The target was a DUF2147 domain-containing protein with the sequence: MVPFSFFGSAFPACRLYSRAGLFALLLAGAGGEALAAPDINGKWQTPAGAVIQIDKCGKVPCGKIVRFPAPKGYSMENTPDINNKDASKRKRKVLGLTVLWRLAPEKDGWKGRVYDPRRGFSANATVRRKNASALEVQGCVRVVFNVCEKETWRRVD

The starting design was a 70-residue minibinder with the sequence: SAEELRIFRMAILFLTARINGLKIQLKQDPQNAKAIKAKIKKAKKLLKIVTKVYKQKKAAYDIATGAAGQ

In silico complex, binder last:
């Protein structure tokens, strides 16, 4: 269970791969109605070693786990979503699980939801393209104020 | 509520991870030590605030649900 996490204490020294590359949202200049959110499709590796495939899910992208380091006593193919707070979902496999969903375009990225199977927890997500090979993924929870963590996902396809 | 307590616990984990990451960054980038230490101090202050509110809410929840025996 330890090898993959989108947040939390596994957020150490991936800064060497973080570049301050910012893709501005490009508007085509047509009519002012269209917002061109960046293309985030592809296979992306998290700092914890999971691989998330982002593809179109209807009109918008979603992200699914396609590889991850399996915890002791499990294979990748039989690891259950055992930490989900909804007991009826705990028998679902982690492999193929949708972990980015309800993405909507915004100024320079996508906003939606992200799920961390290791903690059984969802958060508000922002996904931004940093450059051709990197995404910045930020998860936020609100208590008295927003508390956010971010990590860089690197392209592997 | 139980969901609210869980959100507070996650915020505590997020702030703890930020502090740990900043401590690693401090060791690896000492030329920016002053700025990194300031970020650590701010994050520790926020963690203290969130932890205090969490403890108050947990105590109230435990009383309301009969779990206060602990």
């Amino acid at each position: 269970m330890v090898p993959f996490s989108f947040f939390g204490s596994a957020f150490p020294a991936c800064r060497l791969y973080s570049r301050a590359g910012l893709f501005a949202l490009l508007l085509a200049g047509a009519g002012g109605e269209a917002l061109a959110a960046p293309d985030i499709n592809g296979k992306w590796q998290t700092p914890a070693g999971a691989v998330i495939q982002i593809d179109k899910c209807g009109k918008v992208p979603c992200g699914k786990i396609v590889r991850f380091p399996a915890p002791k006593g499990y294979s990748m193919e039989n690891t259950p979503d055992i930490n989900n707070k909804d007991a009826s979902k705990r028998k679902r496999k982690v492999l193929g699980l949708t972990v980015l969903w309800r993405l909507a375009p915004e100024k320079d990225g996508w906003k939606g939801r992200v799920y961390d199977p290791r903690r059984g927890f969802s958060a508000n997500a922002t996904v931004r393209r940093k450059n051709a090979s990197a995404l910045e993924v930020q998860g936020c929870v609100r208590v008295v104020f927003n508390v956010c963590e971010k990590e860089t996902w690197r392209r592997v396809d | 509520s139980a969901e609210e307590l869980r959100i507070f616990r996650m915020a505590i984990l997020f702030l703890t991870a930020r502090i740990n990451g900043l401590k690693i960054q401090l060791k690896q980038d000492p030329q920016n030590a002053k700025a990194i230490k300031a970020k650590i101090k701010k994050a520790k202050k926020l963690l203290k605030i969130v932890t205090k509110v969490y403890k108050q809410k947990k105590a109230a929840y435990d009383i309301a649900t009969g779990a206060a025996g602990q």

The site comprised target strand residues, including F121, V141, V147, C148 and E149, and loop residues, including K85, R119, V143, V144 and F145. The binder's first helix lay across this largely hydrophobic surface and reached its charged residues, while the second met V144 and F145. All structures and effects were computational: a prediction model, not an assay, decided each outcome.

The first mutant changed A to L at position 17, and predicted binding after this substitution was about the same. In the first helix, the alanine had only grazed target G8 and E149. The binder shifted, and the leucine grazed target R119 instead, apparently finding little surface to bury. The starting design remained the running best.

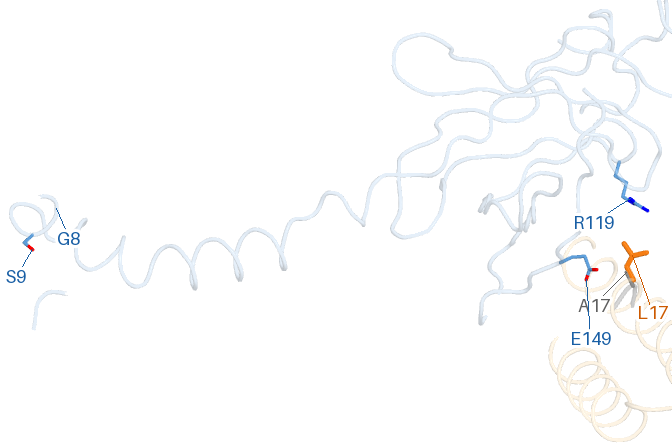
A to L at position 17, with the old side chain in gray, the new one in orange, and target G8, S9, R119 and E149 in blue. Here and below, any dashes link polar atoms that lie close in one sampled model; the description keeps to bonds found in a majority of the models.

The binder with F to M at position 8 was predicted to underperform the running best. The phenylalanine, in the first helix, had rested against target V143, whereas the mutant could not be placed confidently on the target. A flexible methionine may have covered that valine less well than a rigid ring.

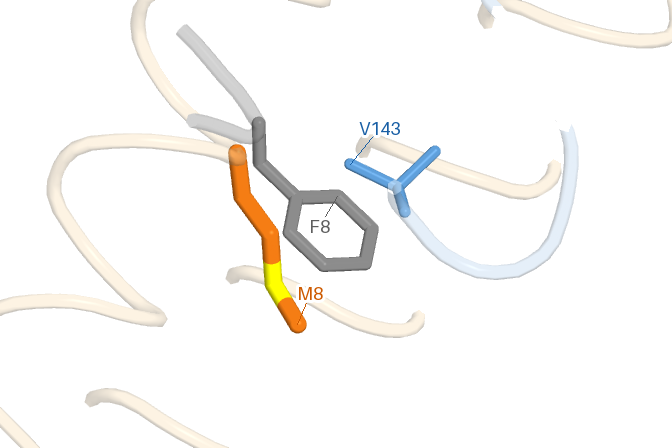
F to M at position 8, shown with target V143.

Substituting A to T at position 17 was expected to strengthen binding. The binder shifted, and the small, polar threonine kept alanine's marginal contact with target E149 while brushing target V2 in place of G8. Such faint contacts did not explain the gain. This mutant became the running best.

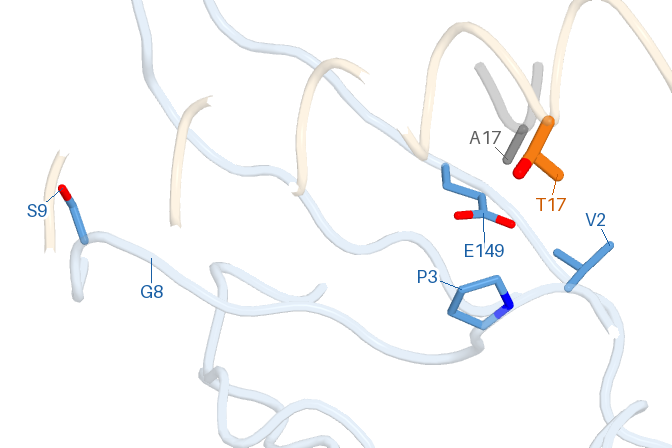
A to T at position 17, with target V2, P3, G8, S9 and E149.

For the mutant with R to W at position 18, the modelled interface bound far worse. The arginine had reached from the first helix to form a hydrogen bond with the backbone of target C148, and no reliable pose emerged with tryptophan. The bulky indole probably could not present a donor in the same place.

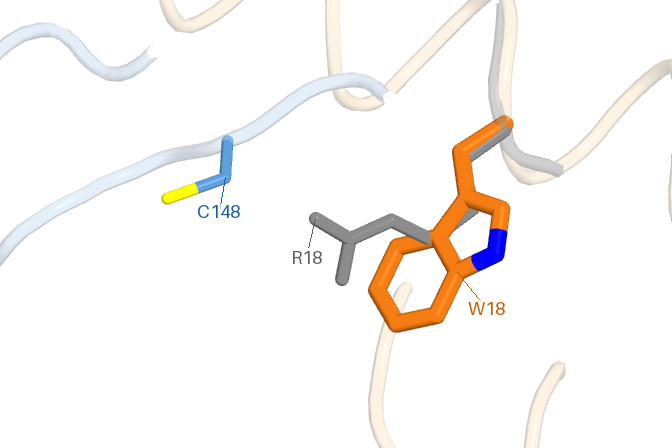
R to W at position 18, laid onto the earlier pose beside target C148.

The predicted effect of I to F at position 7 was to weaken binding greatly. The isoleucine, in the first helix, had packed against target V141, but the mutant's placement was uncertain. Since both side chains are hydrophobic, the loss suggested that the ring was too large or the wrong shape.

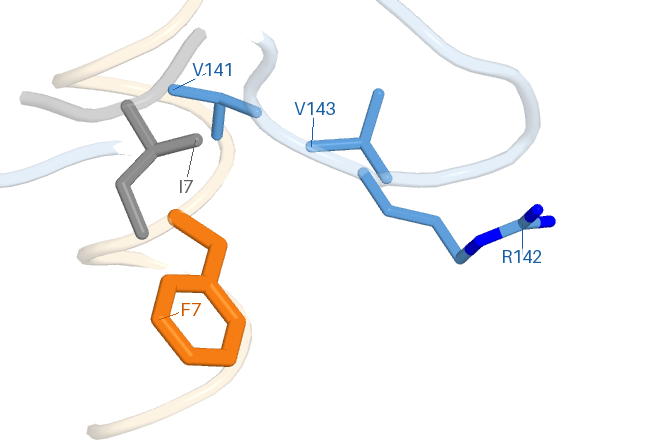
I to F at position 7, with target V141, R142 and V143.

Computed binding after A to V at position 11 was much weaker. The alanine's methyl group had been tucked against target V143 and V147, and valine left no well-defined complex. Its branched side chain may have held the first helix away from these residues.

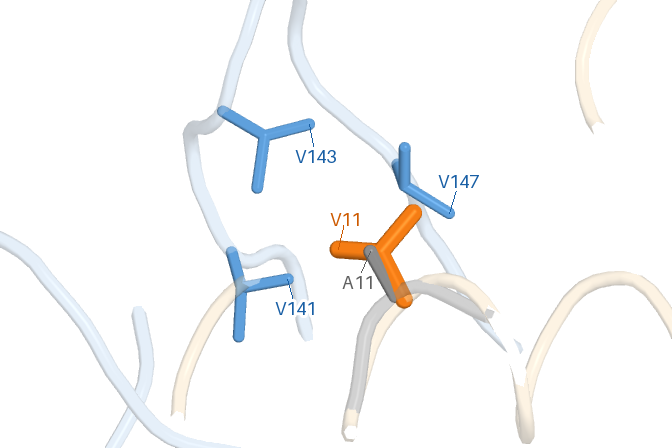
A to V at position 11, overlaid on the earlier pose with target V141, V143 and V147.

The binder with A to L at position 11 fell far below the running best in predicted binding. Alanine's close fit against target V143 and V147 again gave way to an uncertain pose. Leucine branches further from the backbone than valine, so bulk seemed a likelier cause than the point of branching.

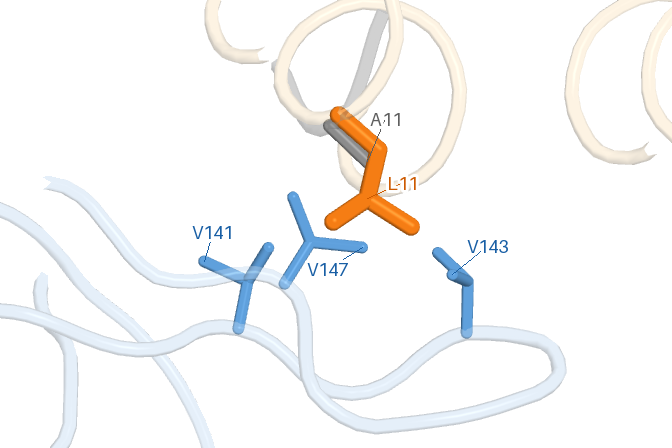
A to L at position 11, overlaid on the earlier pose with target V141, V143 and V147.

Changing E to R at position 3 was expected to weaken binding sharply. Near the start of the first helix, the glutamate had formed a salt bridge with target K85; the mutant had no dependable placement. Reversing the charge probably replaced attraction with repulsion, particularly as binder R6 already lay close to that lysine.

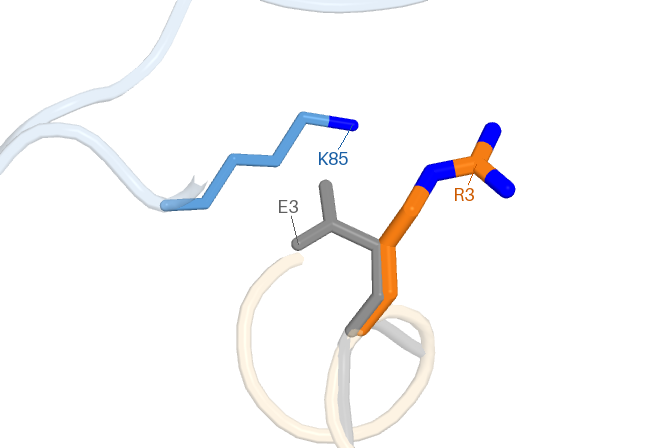
E to R at position 3, laid onto the earlier pose beside target K85.

With R to S at position 18, the interface was predicted to bind worse. Arginine's hydrogen bond to the backbone of target C148 was presumably beyond serine's reach, and the complex was poorly defined. The loss was smaller than with tryptophan, perhaps because serine added no obstructing bulk.

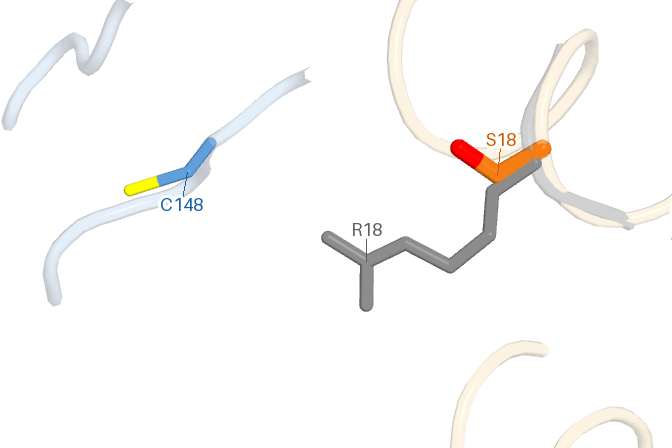
R to S at position 18, laid onto the earlier pose beside target C148.

What A to S at position 11 did to modelled binding was weaken it severely. The mutant had no convincing pose, although serine is only slightly larger than alanine. Burying a hydroxyl against target V143 and V147 was probably costly, which suggested that this position needed to be nonpolar as well as small.

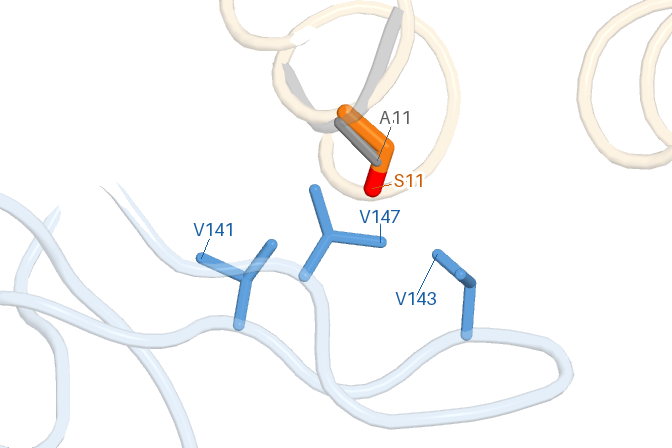
A to S at position 11, overlaid on the earlier pose with target V141, V143 and V147.

Predicted binding after F to Y at position 14 was far weaker. From the first helix, the phenylalanine had contacted target F6, V141, V147, C148 and E149, but the mutant could not be positioned reliably. The added hydroxyl may have lacked either room or a hydrogen-bonding partner.

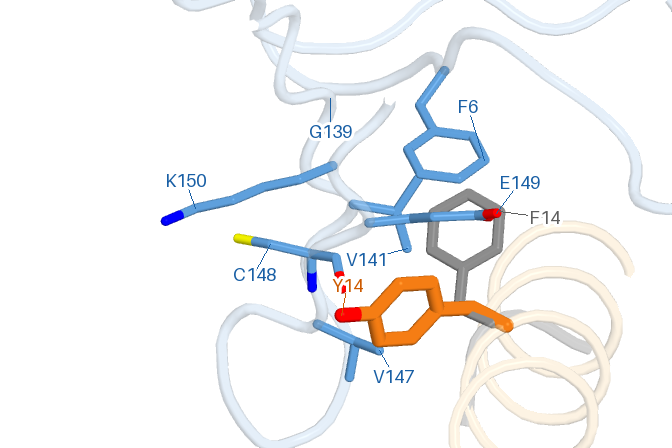
F to Y at position 14, laid onto the earlier pose among target residues including F6, V141, V147, C148 and E149.

The binder with T to E at position 17 roughly matched the running best in predicted binding. Threonine had lightly touched target V2 and E149, whereas glutamate had no consistent partner. Elsewhere, binder F8 gained packing against target V144, and binder R18 formed a salt bridge with target E149. These additions brought no clear benefit, and T17 was retained.

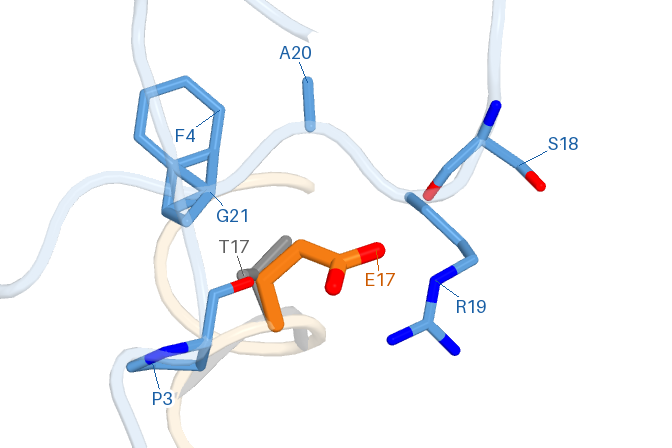
T to E at position 17, with the old binder laid onto the new pose near target P3, F4 and S18 to G21.

Substituting M to D at position 10 was expected to weaken binding greatly. The methionine, in the first helix, had lain against target R119 and F121, and with aspartate the pose became uncertain. Although a carboxylate can pair with arginine, this short, charged side chain probably could not replace methionine's nonpolar packing.

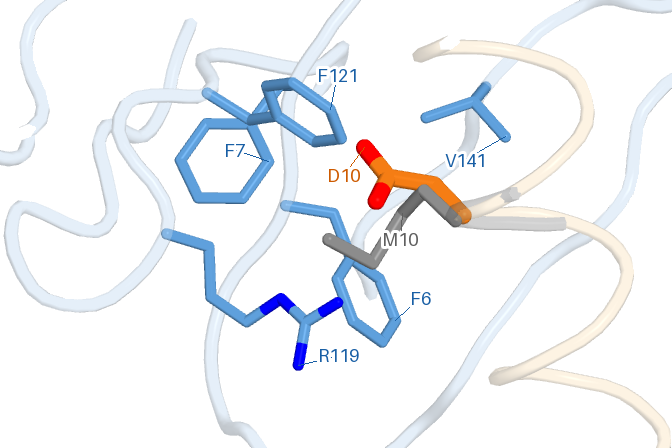
M to D at position 10, overlaid on the earlier pose with target F6, F7, R119, F121 and V141.

For the mutant with L to D at position 46, the modelled interface bound better. In the second helix, aspartate packed against target F145 as leucine had, and binder I49 gained a contact with target V144. Aspartate is not an obvious partner for an aromatic ring, so the benefit may have come indirectly, from how the helix settled against the loop. D46 joined T17 in the running best.

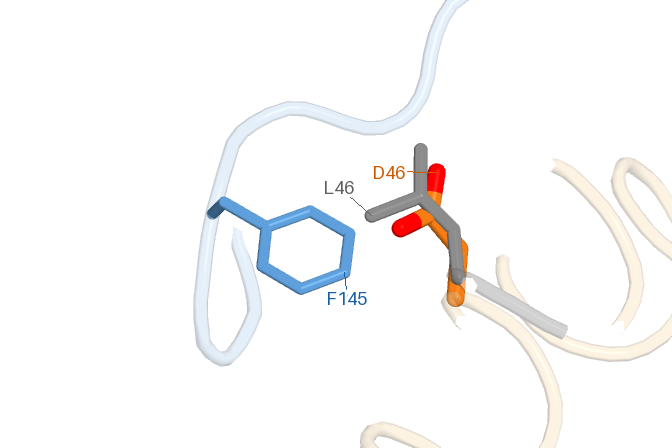
L to D at position 46, shown with target F145.

The computed effect of L to M at position 13 was to leave binding essentially as it was. Leucine had only skimmed target R119 from the first helix, while methionine packed against it. The closer contact gave no evident advantage, and L13 was kept.

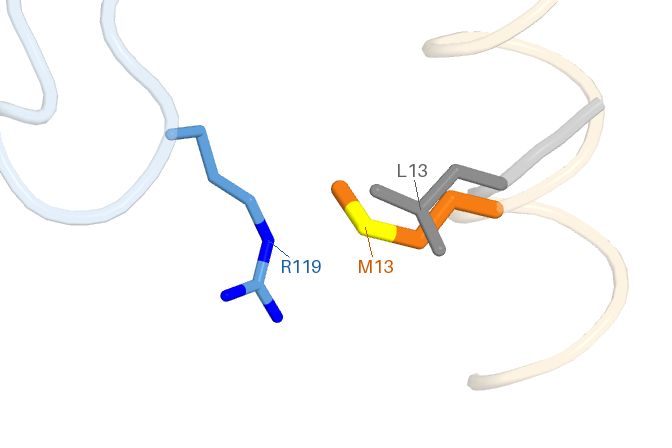
L to M at position 13, shown with target R119.

Binding after F to I at position 14 was predicted to be stronger. In the running best, the phenylalanine had contacted target F121, V141, V147 and E149; isoleucine kept only V147 and E149. The contacts alone did not explain the gain, but together with the tyrosine result it suggested that a compact hydrophobic side chain fitted more easily against the strand. The substitution was carried forward.

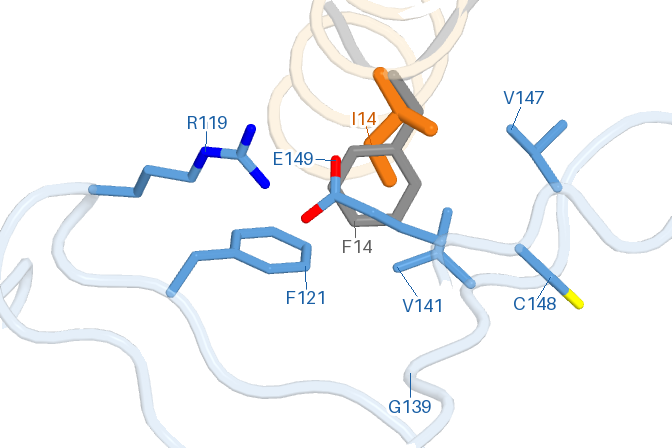
F to I at position 14, among target residues including F121, V141, V147 and E149.

The binder with V to E at position 53 was predicted to bind about as well as the running best. Both side chains packed against target V144 from the second helix, glutamate perhaps using its methylene groups while leaving its charge exposed. V53 was retained.

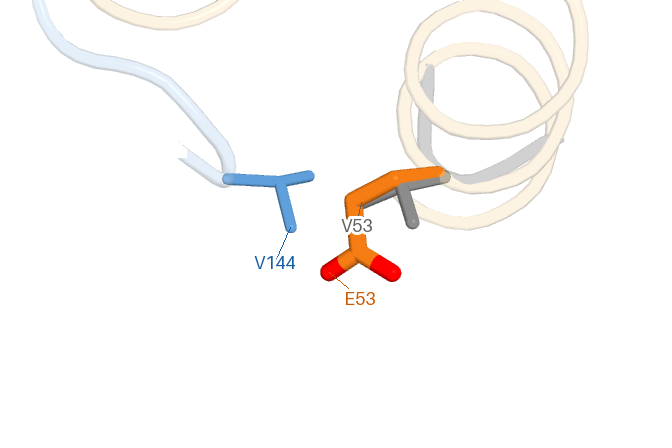
V to E at position 53, with the old binder laid onto the new pose beside target V144.

The best design overall combined A to T at position 17, L to D at position 46 and F to I at position 14. Its interface was confidently modelled, and its predicted binding was far better than that of the starting design. Its sequence was: SAEELRIFRMAILILTTRINGLKIQLKQDPQNAKAIKAKIKKAKKDLKIVTKVYKQKKAAYDIATGAAGQ

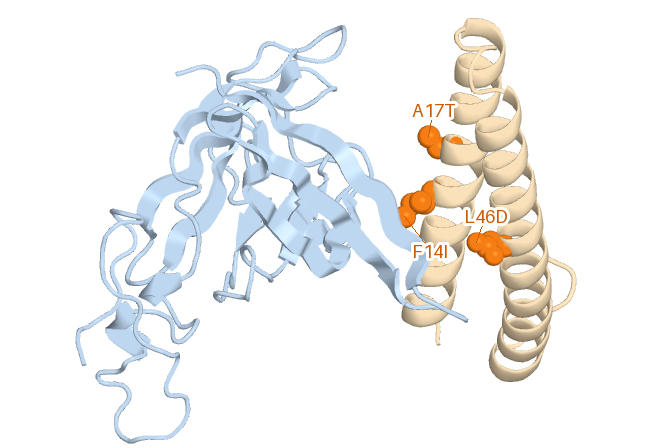
The whole final complex, with the target in pale blue, the binder in pale orange and the side chains that differ from the start as orange spheres.

Taken together, the predictions favored a first helix with a closely fitted hydrophobic face. Binder I7 lay against target F121 and V141, aromatic F8 against V143 and V144, and M10 against R119 and F121. Position 11 favored the small, nonpolar alanine against target V143 and V147, and position 14 favored isoleucine over either aromatic residue tried. Polar contacts flanked this face, with binder E3 pairing with target K85 and binder R18 reaching the backbone of target C148.

The second helix covered the target loop from V143 to F145 through binder D46, I49, V50 and V53, and it accepted an acidic residue at positions 46 and 53. Binder positions 13 and 17 were also tolerant, with threonine preferred at 17. The predictions argued against added bulk or polarity at position 11, phenylalanine at 7, methionine at 8, aspartate at 10, tyrosine at 14, charge reversal at 3 and loss of the arginine at 18.